User: What is the target, and where does the binder sit on it?

Reply: It is uL23, a large ribosomal subunit protein from Mycoplasmatota, or possibly one domain of it. The site combines the N-terminal stretch with nearby helices and loops.

User: Here are the sequences, numbered sequentially rather than by an antibody scheme.

Target: MAKVVDAKYYDLLRTPIITENSMQLVESANRYTFKVPKTANKVEIKKAVEAVFGVEVIKVNTITVLPKYKKVGKYAGLKPGYKKAIVQLKEGQKIPAFAV

Starting nanobody: QVQLQESGGGLVQAGGSLRLSCAASRSDIVLIHMNWYRQPPGMQRELVATININDSAEYADSVKGRFTISRDRARNTVYLQMNSLKPEDTGVYYCNAIALDLRRYRLEEYWGQGTQVTVSS

Computed backbone of the complex, before any changes:
Amino acid sequence: MAKVVDAKYYDLLRTPIITENSMQLVESANRYTFKVPKTANKVEIKKAVEAVFGVEVIKVNTITVLPKYKKVGKYAGLKPGYKKAIVQLKEGQKIPAFAV
Amino acid sequence: QVQLQESGGGLVQAGGSLRLSCAASRSDIVLIHMNWYRQPPGMQRELVATININDSAEYADSVKGRFTISRDRARNTVYLQMNSLKPEDTGVYYCNAIALDLRRYRLEEYWGQGTQVTVSS
Repeated sequence: MAKVVDAKYYDLLRTPIITENSMQLVESANRYTFKVPKTANKVEIKKAVEAVFGVEVIKVNTITVLPKYKKVGKYAGLKPGYKKAIVQLKEGQKIPAFAV
Repeated sequence: QVQLQESGGGLVQAGGSLRLSCAASRSDIVLIHMNWYRQPPGMQRELVATININDSAEYADSVKGRFTISRDRARNTVYLQMNSLKPEDTGVYYCNAIALDLRRYRLEEYWGQGTQVTVSS
């Protein structure tokens, strides 16, 4: 039965992290990295990835990135923190969009 | 700035076939999860079919066995093949996608403008 992907799921996954290190994880360990809200938990992240990409997630790791003070000239501000989610897919499954 | 464009709608007799197309306006947009919705006259919009990045598809019970969703990755286009059409399939068909914008590295939701499908008895 066709199901609507809840908007909260792709809002949660809005910002994939695509760097040399994260792409190495895709190739070596089938692990995909996303910037997610600090309030996101592993269950939500798993559901969101499975719903948006149509894959099976076997593991979710999260890393909390703390806020940092950032000064640009005479102006200072707090760079907000975020959470990294590292999502491992079932063997044989991929998200081809990251290979582009 | 990114737009989805539906095409292939029209008037067809019951039992006939139509093939709808939905194309992204930019080639650097990767379609991740695509949906076809329809809005029958005077009714709420309803989900018809969905296809994910791995080409796994799901269908509403009312169209299962008659409709087929597919995609052409090279043309950045998704299709809906509609066979054995019935008058109750009449409505405006909308393409919807979650896509990765490769310029911004962001997942975004996009909607098309719709294409009319009319199935006469």

Reply: All structures and binding effects here are computed and would need experimental confirmation. Each trial edits the running best, initially this nanobody.

User: Evaluate Asn52Asp: is the prediction better, worse or equivalent?

Reply: Worse, so it is dropped. In CDR2, the binder's Asn52 hydrogen-bonds to the backbone of target Gly54. Aspartate adds a charge and cannot donate a hydrogen bond, which may matter, but the variant has no reliable placement to inspect.

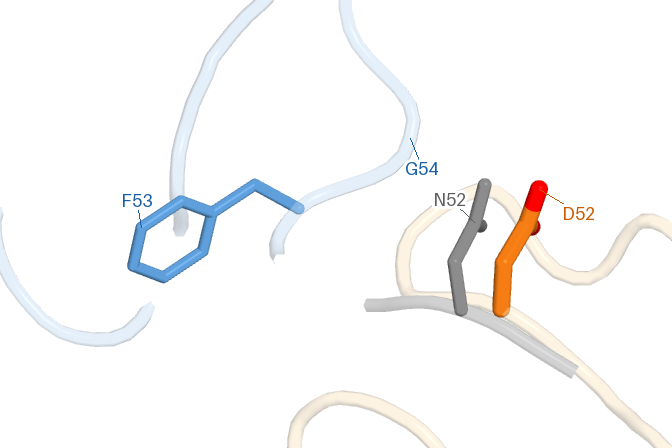
Asn52Asp beside target Phe53 and Gly54, with the old side chain gray, the new one orange and target residues blue. Here and below, any dashes link polar atoms that lie close in one sampled model; the text goes by what most predictions agree on, which may be fewer bonds.

User: I'm deciding whether to order Leu102Trp + Leu107Asp. Does it bind better or worse than the running best?

Reply: Far worse, by prediction, with no dependable pose. In CDR3, Leu102 has no lasting target contact, whereas Leu107 rests against target Leu13 and Arg14 and shares a backbone hydrogen bond with the latter. Putting a charge into that contact is a plausible cost, though the edits aren't separated.

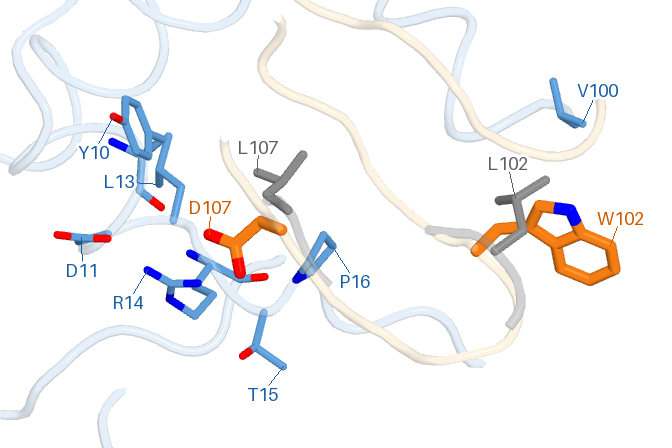
Leu102Trp + Leu107Asp laid onto the earlier pose, near target Leu13, Arg14 and Pro16.

User: Is Val30Leu + Ile32Arg + Tyr105Phe a stronger or weaker binder?

Reply: Much weaker in the model. The binder's Val30 and Ile32, in CDR1, touch target Ala97 and Phe53 respectively, while its CDR3 Tyr105 meets target Ile18. Arginine may suit that nonpolar surface badly, but three edits and an uncertain pose leave the cause open.

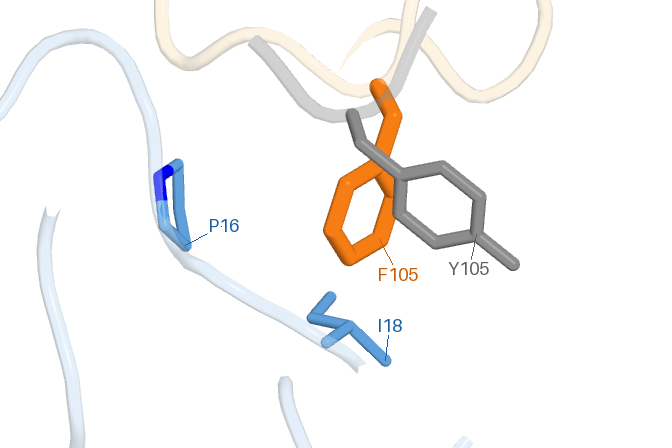
Tyr105Phe laid onto the earlier pose, beside target Pro16 and Ile18.

User: Is His33Ser + Tyr59Trp + Leu107Asn a poorer binder than the running best?

Reply: Yes, it is predicted to be far poorer, and its position is unresolved. The binder's His33 touches target Val5, and its Tyr59 forms a backbone-to-backbone hydrogen bond with target Ala2. Serine shortens the reach at 33, tryptophan adds bulk at 59, and asparagine makes 107 polar. Any could contribute.

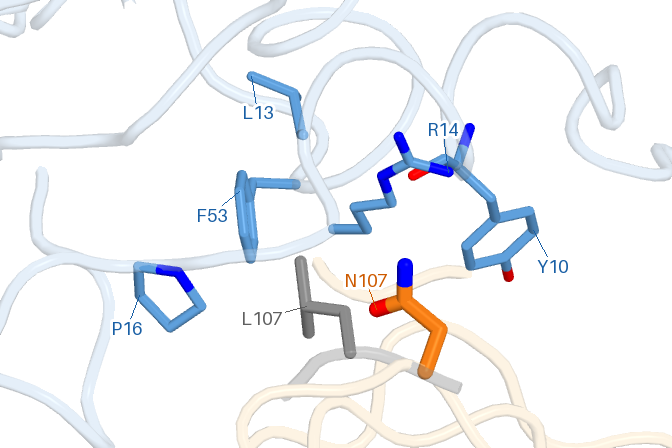
Leu107Asn with target Leu13, Arg14 and Phe53.

User: Does Ile53Val + Tyr105His retain less affinity?

Reply: No, predicted affinity is about the same, and the starting design stays. Like isoleucine, the binder's Val53 contacts target Phe53 and Pro96, and it adds target Ile95. Its His105 still meets target Ile18, while its Glu58 loses target Met1. Both edited positions seem to allow a smaller side chain.

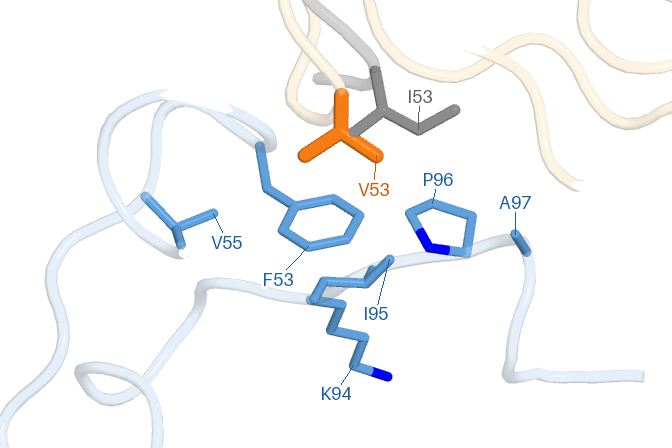
Ile53Val with target Phe53, Ile95 and Pro96.

User: Should I expect His33Leu to leave binding intact, or change it?

Reply: Expect a change for the better, making this the running best. Leucine keeps histidine's contact with target Val5, and a nonpolar side chain probably matches that valine better. The gain comes even though the binder's Asn52 loses its hydrogen bond to target Gly54 and its Ile98 leaves target Val5.

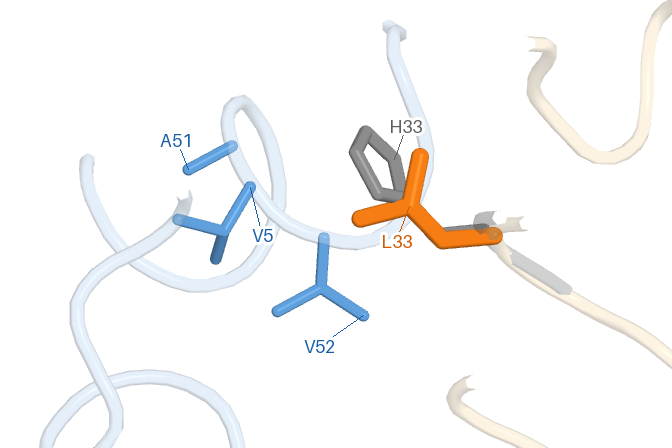
His33Leu with target Val5, Ala51 and Val52.

User: How does Ile98Leu + Arg106Glu rate: better, worse or equivalent?

Reply: Worse in the prediction, so neither is kept. In CDR3, Leu98 holds on to target Tyr10 and also reaches target Val52. Glu106 removes the like-charge pairing of the binder's arginine with target Arg14, but only grazes that residue and Pro16. The binder's Glu109 also loses its hydrogen bond to target Tyr10, a possible cost.

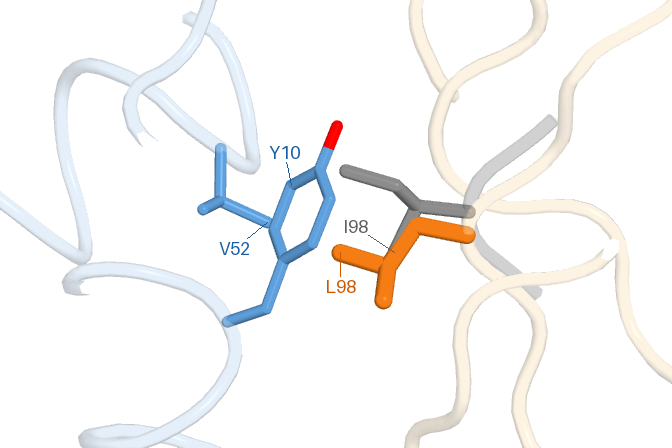
Ile98Leu with target Tyr10 and Val52.

User: Suppose I order Asn52Asp on the current design. Would binding improve or drop?

Reply: Predicted binding drops sharply, and no convincing pose emerges. The binder's Asn52 now only brushes target Phe53 and Gly54, so a lost hydrogen bond to Gly54 cannot be the explanation. A negative charge beside an aromatic ring and backbone may be unfavorable in itself.

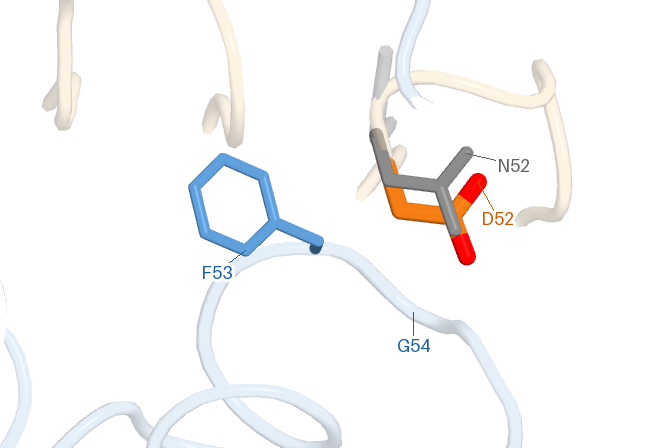
Asn52Asp with target Phe53 and Gly54.

User: Is Asn54Trp + Leu100Tyr + Tyr105Leu stronger or weaker than the running best?

Reply: Far weaker, as computed. The binder's Asn54 hydrogen-bonds to the backbone of target Lys94, and its Leu100 and Tyr105 lie against target Pro16 and Ile18 respectively. Large rings at 54 and 100 might crowd these contacts, but the variant's placement is too uncertain to tell.

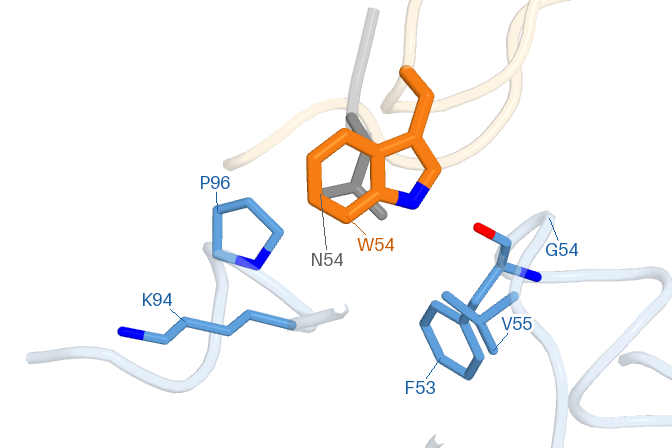
Asn54Trp with target Phe53, Lys94 and Pro96.

User: Does Asn52Asp + Tyr105Ile make a poorer binder?

Reply: Yes, poorer by prediction, so it is set aside. The binder's Asp52 just skims target Gly54. Its Ile105 touches target Pro16 as well as Ile18, and its Ile98 regains target Val5. The drop is smaller than with Asn52Asp alone, suggesting that isoleucine offsets some of the cost.

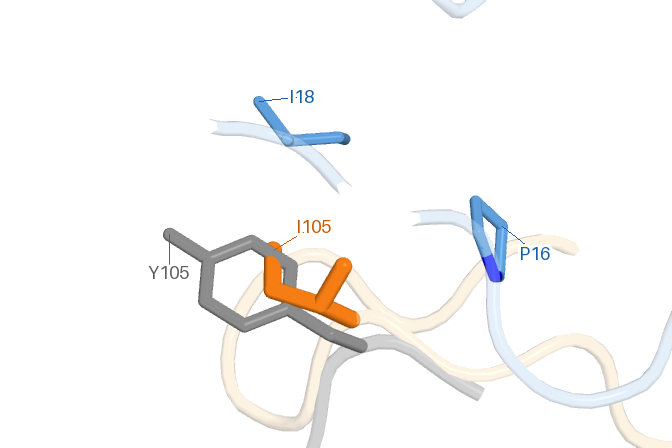
Tyr105Ile with target Pro16 and Ile18.

User: Does Arg106Glu alone hold less affinity than the running best?

Reply: No, its modelled affinity is about equal, and it is not adopted. Reversing the charge near target Arg14 sounds attractive, but glutamate makes only glancing contact with that residue and Pro16. This suggests that the earlier drop involved Ile98Leu, alone or in combination.

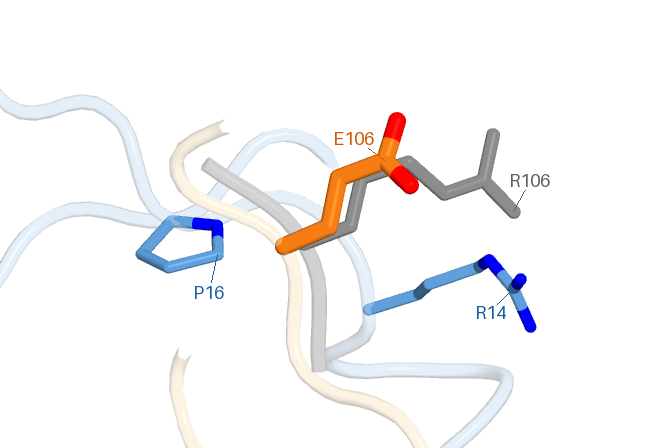
Arg106Glu with target Arg14 and Pro16.

User: Would Leu33Phe + Leu100Lys + Glu109Lys preserve binding or change it?

Reply: Change it, much for the worse in the prediction, with no trustworthy pose. The edits put a ring where the binder meets target Val5, a charge where it meets target Pro16, and a reversed charge where it hydrogen-bonds to target Tyr10. Their effects can't be separated.

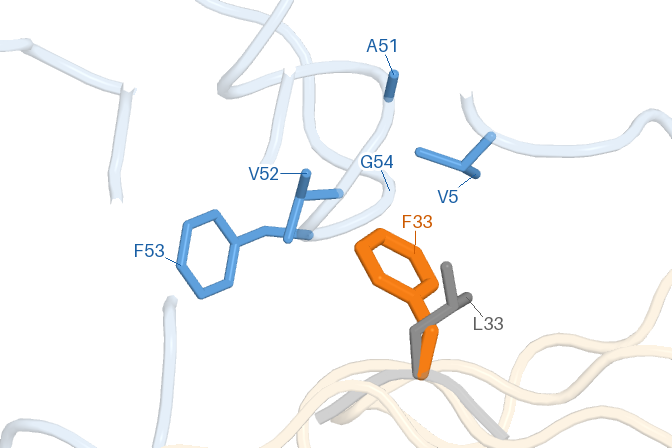
Leu33Phe laid onto the earlier pose, near target Val5, Val52 and Phe53.

User: Evaluate Glu58Asp + Arg106Leu + Leu107Met: better, worse or equivalent?

Reply: Better, as predicted, and all three carry forward. The binder's Glu58 only touches target Ala2, whereas the shorter Asp58 contacts both Met1 and Ala2 and hydrogen-bonds to their backbones. Leu106 removes the positive charge near target Arg14 while making little contact.

Flexible Met107 keeps leucine's contact with target Leu13 and backbone bond to Arg14, and now also nestles against target Arg14 and Phe53. The binder's Ile53 regains target Phe53 too. No single edit can take the credit.

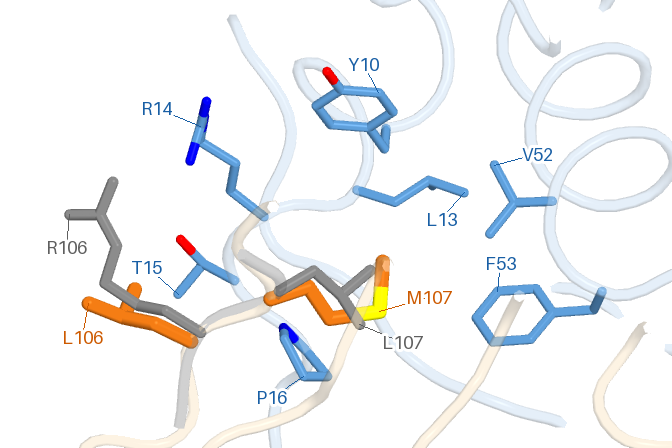
Arg106Leu + Leu107Met with target Leu13, Arg14, Thr15 and Phe53.

User: I'm considering ordering Leu106Asp + Glu109Met. Does it bind better or worse?

Reply: Worse; predicted binding falls, and the running best stands. Like leucine, Asp106 hardly reaches target Arg14. Met109 stays against target Tyr10 but cannot reproduce glutamate's hydrogen bond, and the binder's Ile53 loses target Phe53. Either loss might contribute.

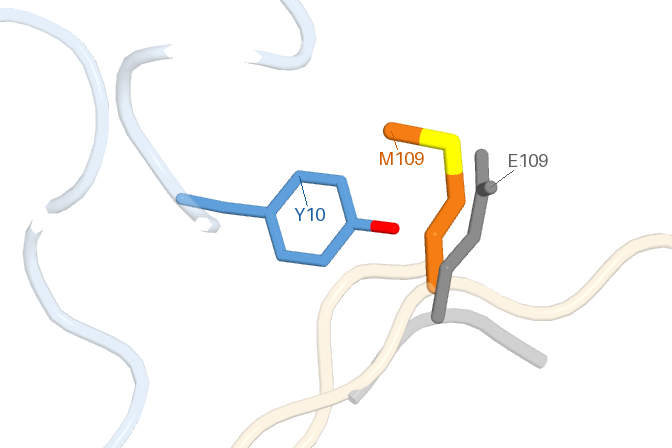
Glu109Met with target Tyr10.

User: Is Ile32Phe + Leu33Phe stronger or weaker?

Reply: Predicted to be much weaker, without a credible binding position. The binder's Ile32 and Leu33 lie against target Phe53 and Val5 respectively. Neighboring rings may be too bulky here, so being hydrophobic is probably not enough.

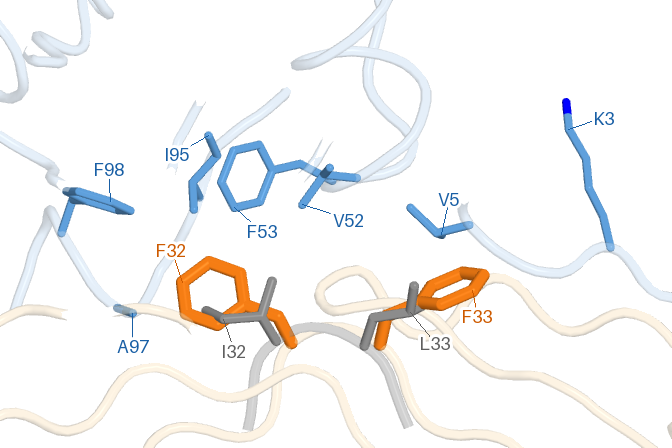
Ile32Phe + Leu33Phe with target Val5, Val52 and Phe53.

User: Is Val30Leu + Tyr105Phe poorer than the running best?

Reply: Yes, the model makes it poorer, and it is left behind. The binder's Leu30 still touches target Ala97 and its Phe105 still touches target Ile18, while its Asp58 loses the hydrogen bond to target Ala2. Contacts at the edited positions don't explain the decline.

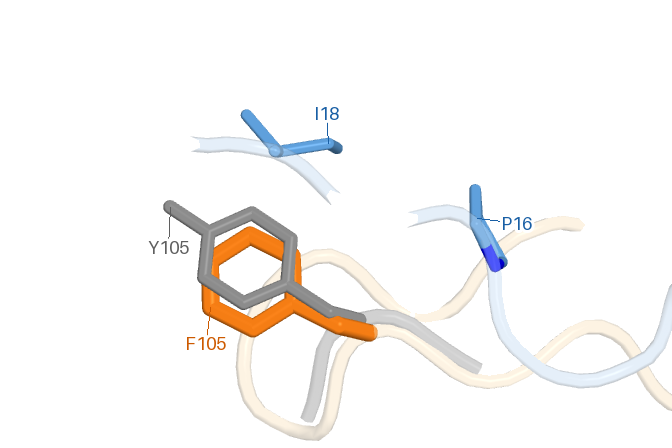
Tyr105Phe with target Pro16 and Ile18.

User: Does Ile98Leu + Tyr105Ile retain less affinity?

Reply: No, it holds more in the prediction and becomes the running best. Leu98 adds target Val52 to its Tyr10 contact, and Ile105 adds target Pro16 to Ile18. Elsewhere, the binder's Leu33, Asn52 and Met107 gain target Tyr10, Phe53 and Pro16 respectively.

The binder's Glu109 again loses its hydrogen bond to target Tyr10, so that bond appears dispensable when nonpolar contact broadens. Both edits appeared earlier in losing pairs, which shows how much context can matter.

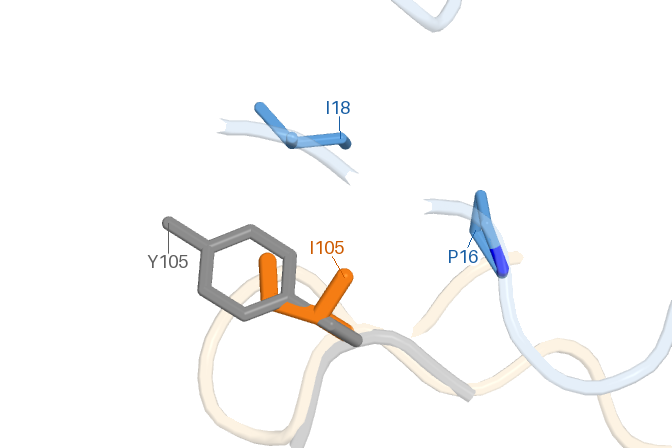
Tyr105Ile with target Pro16 and Ile18.

User: Which design is best overall?

Reply: The one carrying His33Leu + Glu58Asp + Ile98Leu + Tyr105Ile + Arg106Leu + Leu107Met. It is predicted to bind far better than the start, with moderate confidence in the interface.

Final nanobody: QVQLQESGGGLVQAGGSLRLSCAASRSDIVLILMNWYRQPPGMQRELVATININDSADYADSVKGRFTISRDRARNTVYLQMNSLKPEDTGVYYCNALALDLRRILMEEYWGQGTQVTVSS

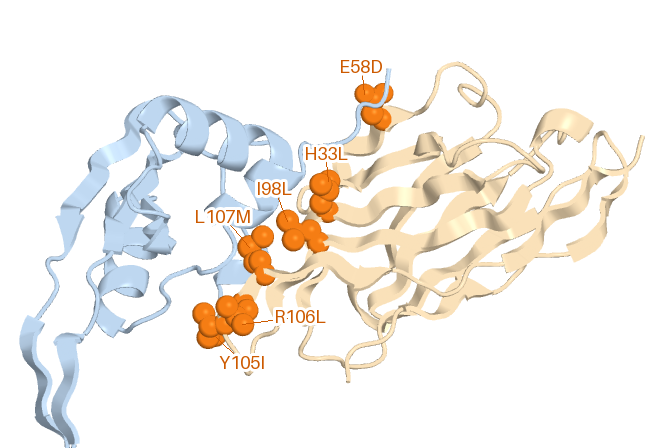
The final complex, with the target pale blue, the binder pale orange and side chains that differ from the start as orange spheres.

User: What does this target want from a binder?

Reply: The predictions favor medium-sized nonpolar side chains across its hydrophobic surface. Binder Leu33 covers target Val5 and Tyr10, Leu98 covers Tyr10 and Val52, and Ile105 covers Pro16 and Ile18. Target Phe53 gathers binder Ile32, Asn52, Ile53 and Met107, while binder Val30 meets target Ala97.

The hydrogen bonds in the final model go to the target's backbone: binder Asp58 and Tyr59 to Ala2, Asn54 now to Phe53, and Met107 to Arg14. Framework Leu47 also lies along the target's N-terminal stretch. An acid at binder 106 shows no predicted benefit, despite the nearby target Arg14.

The clearest thing to avoid is aspartate at binder 52. With less certainty, since these edits came in groups, the predictions also disfavor phenylalanine at 33, arginine or phenylalanine at 32, tyrosine or lysine at 100, and short polar side chains at 107.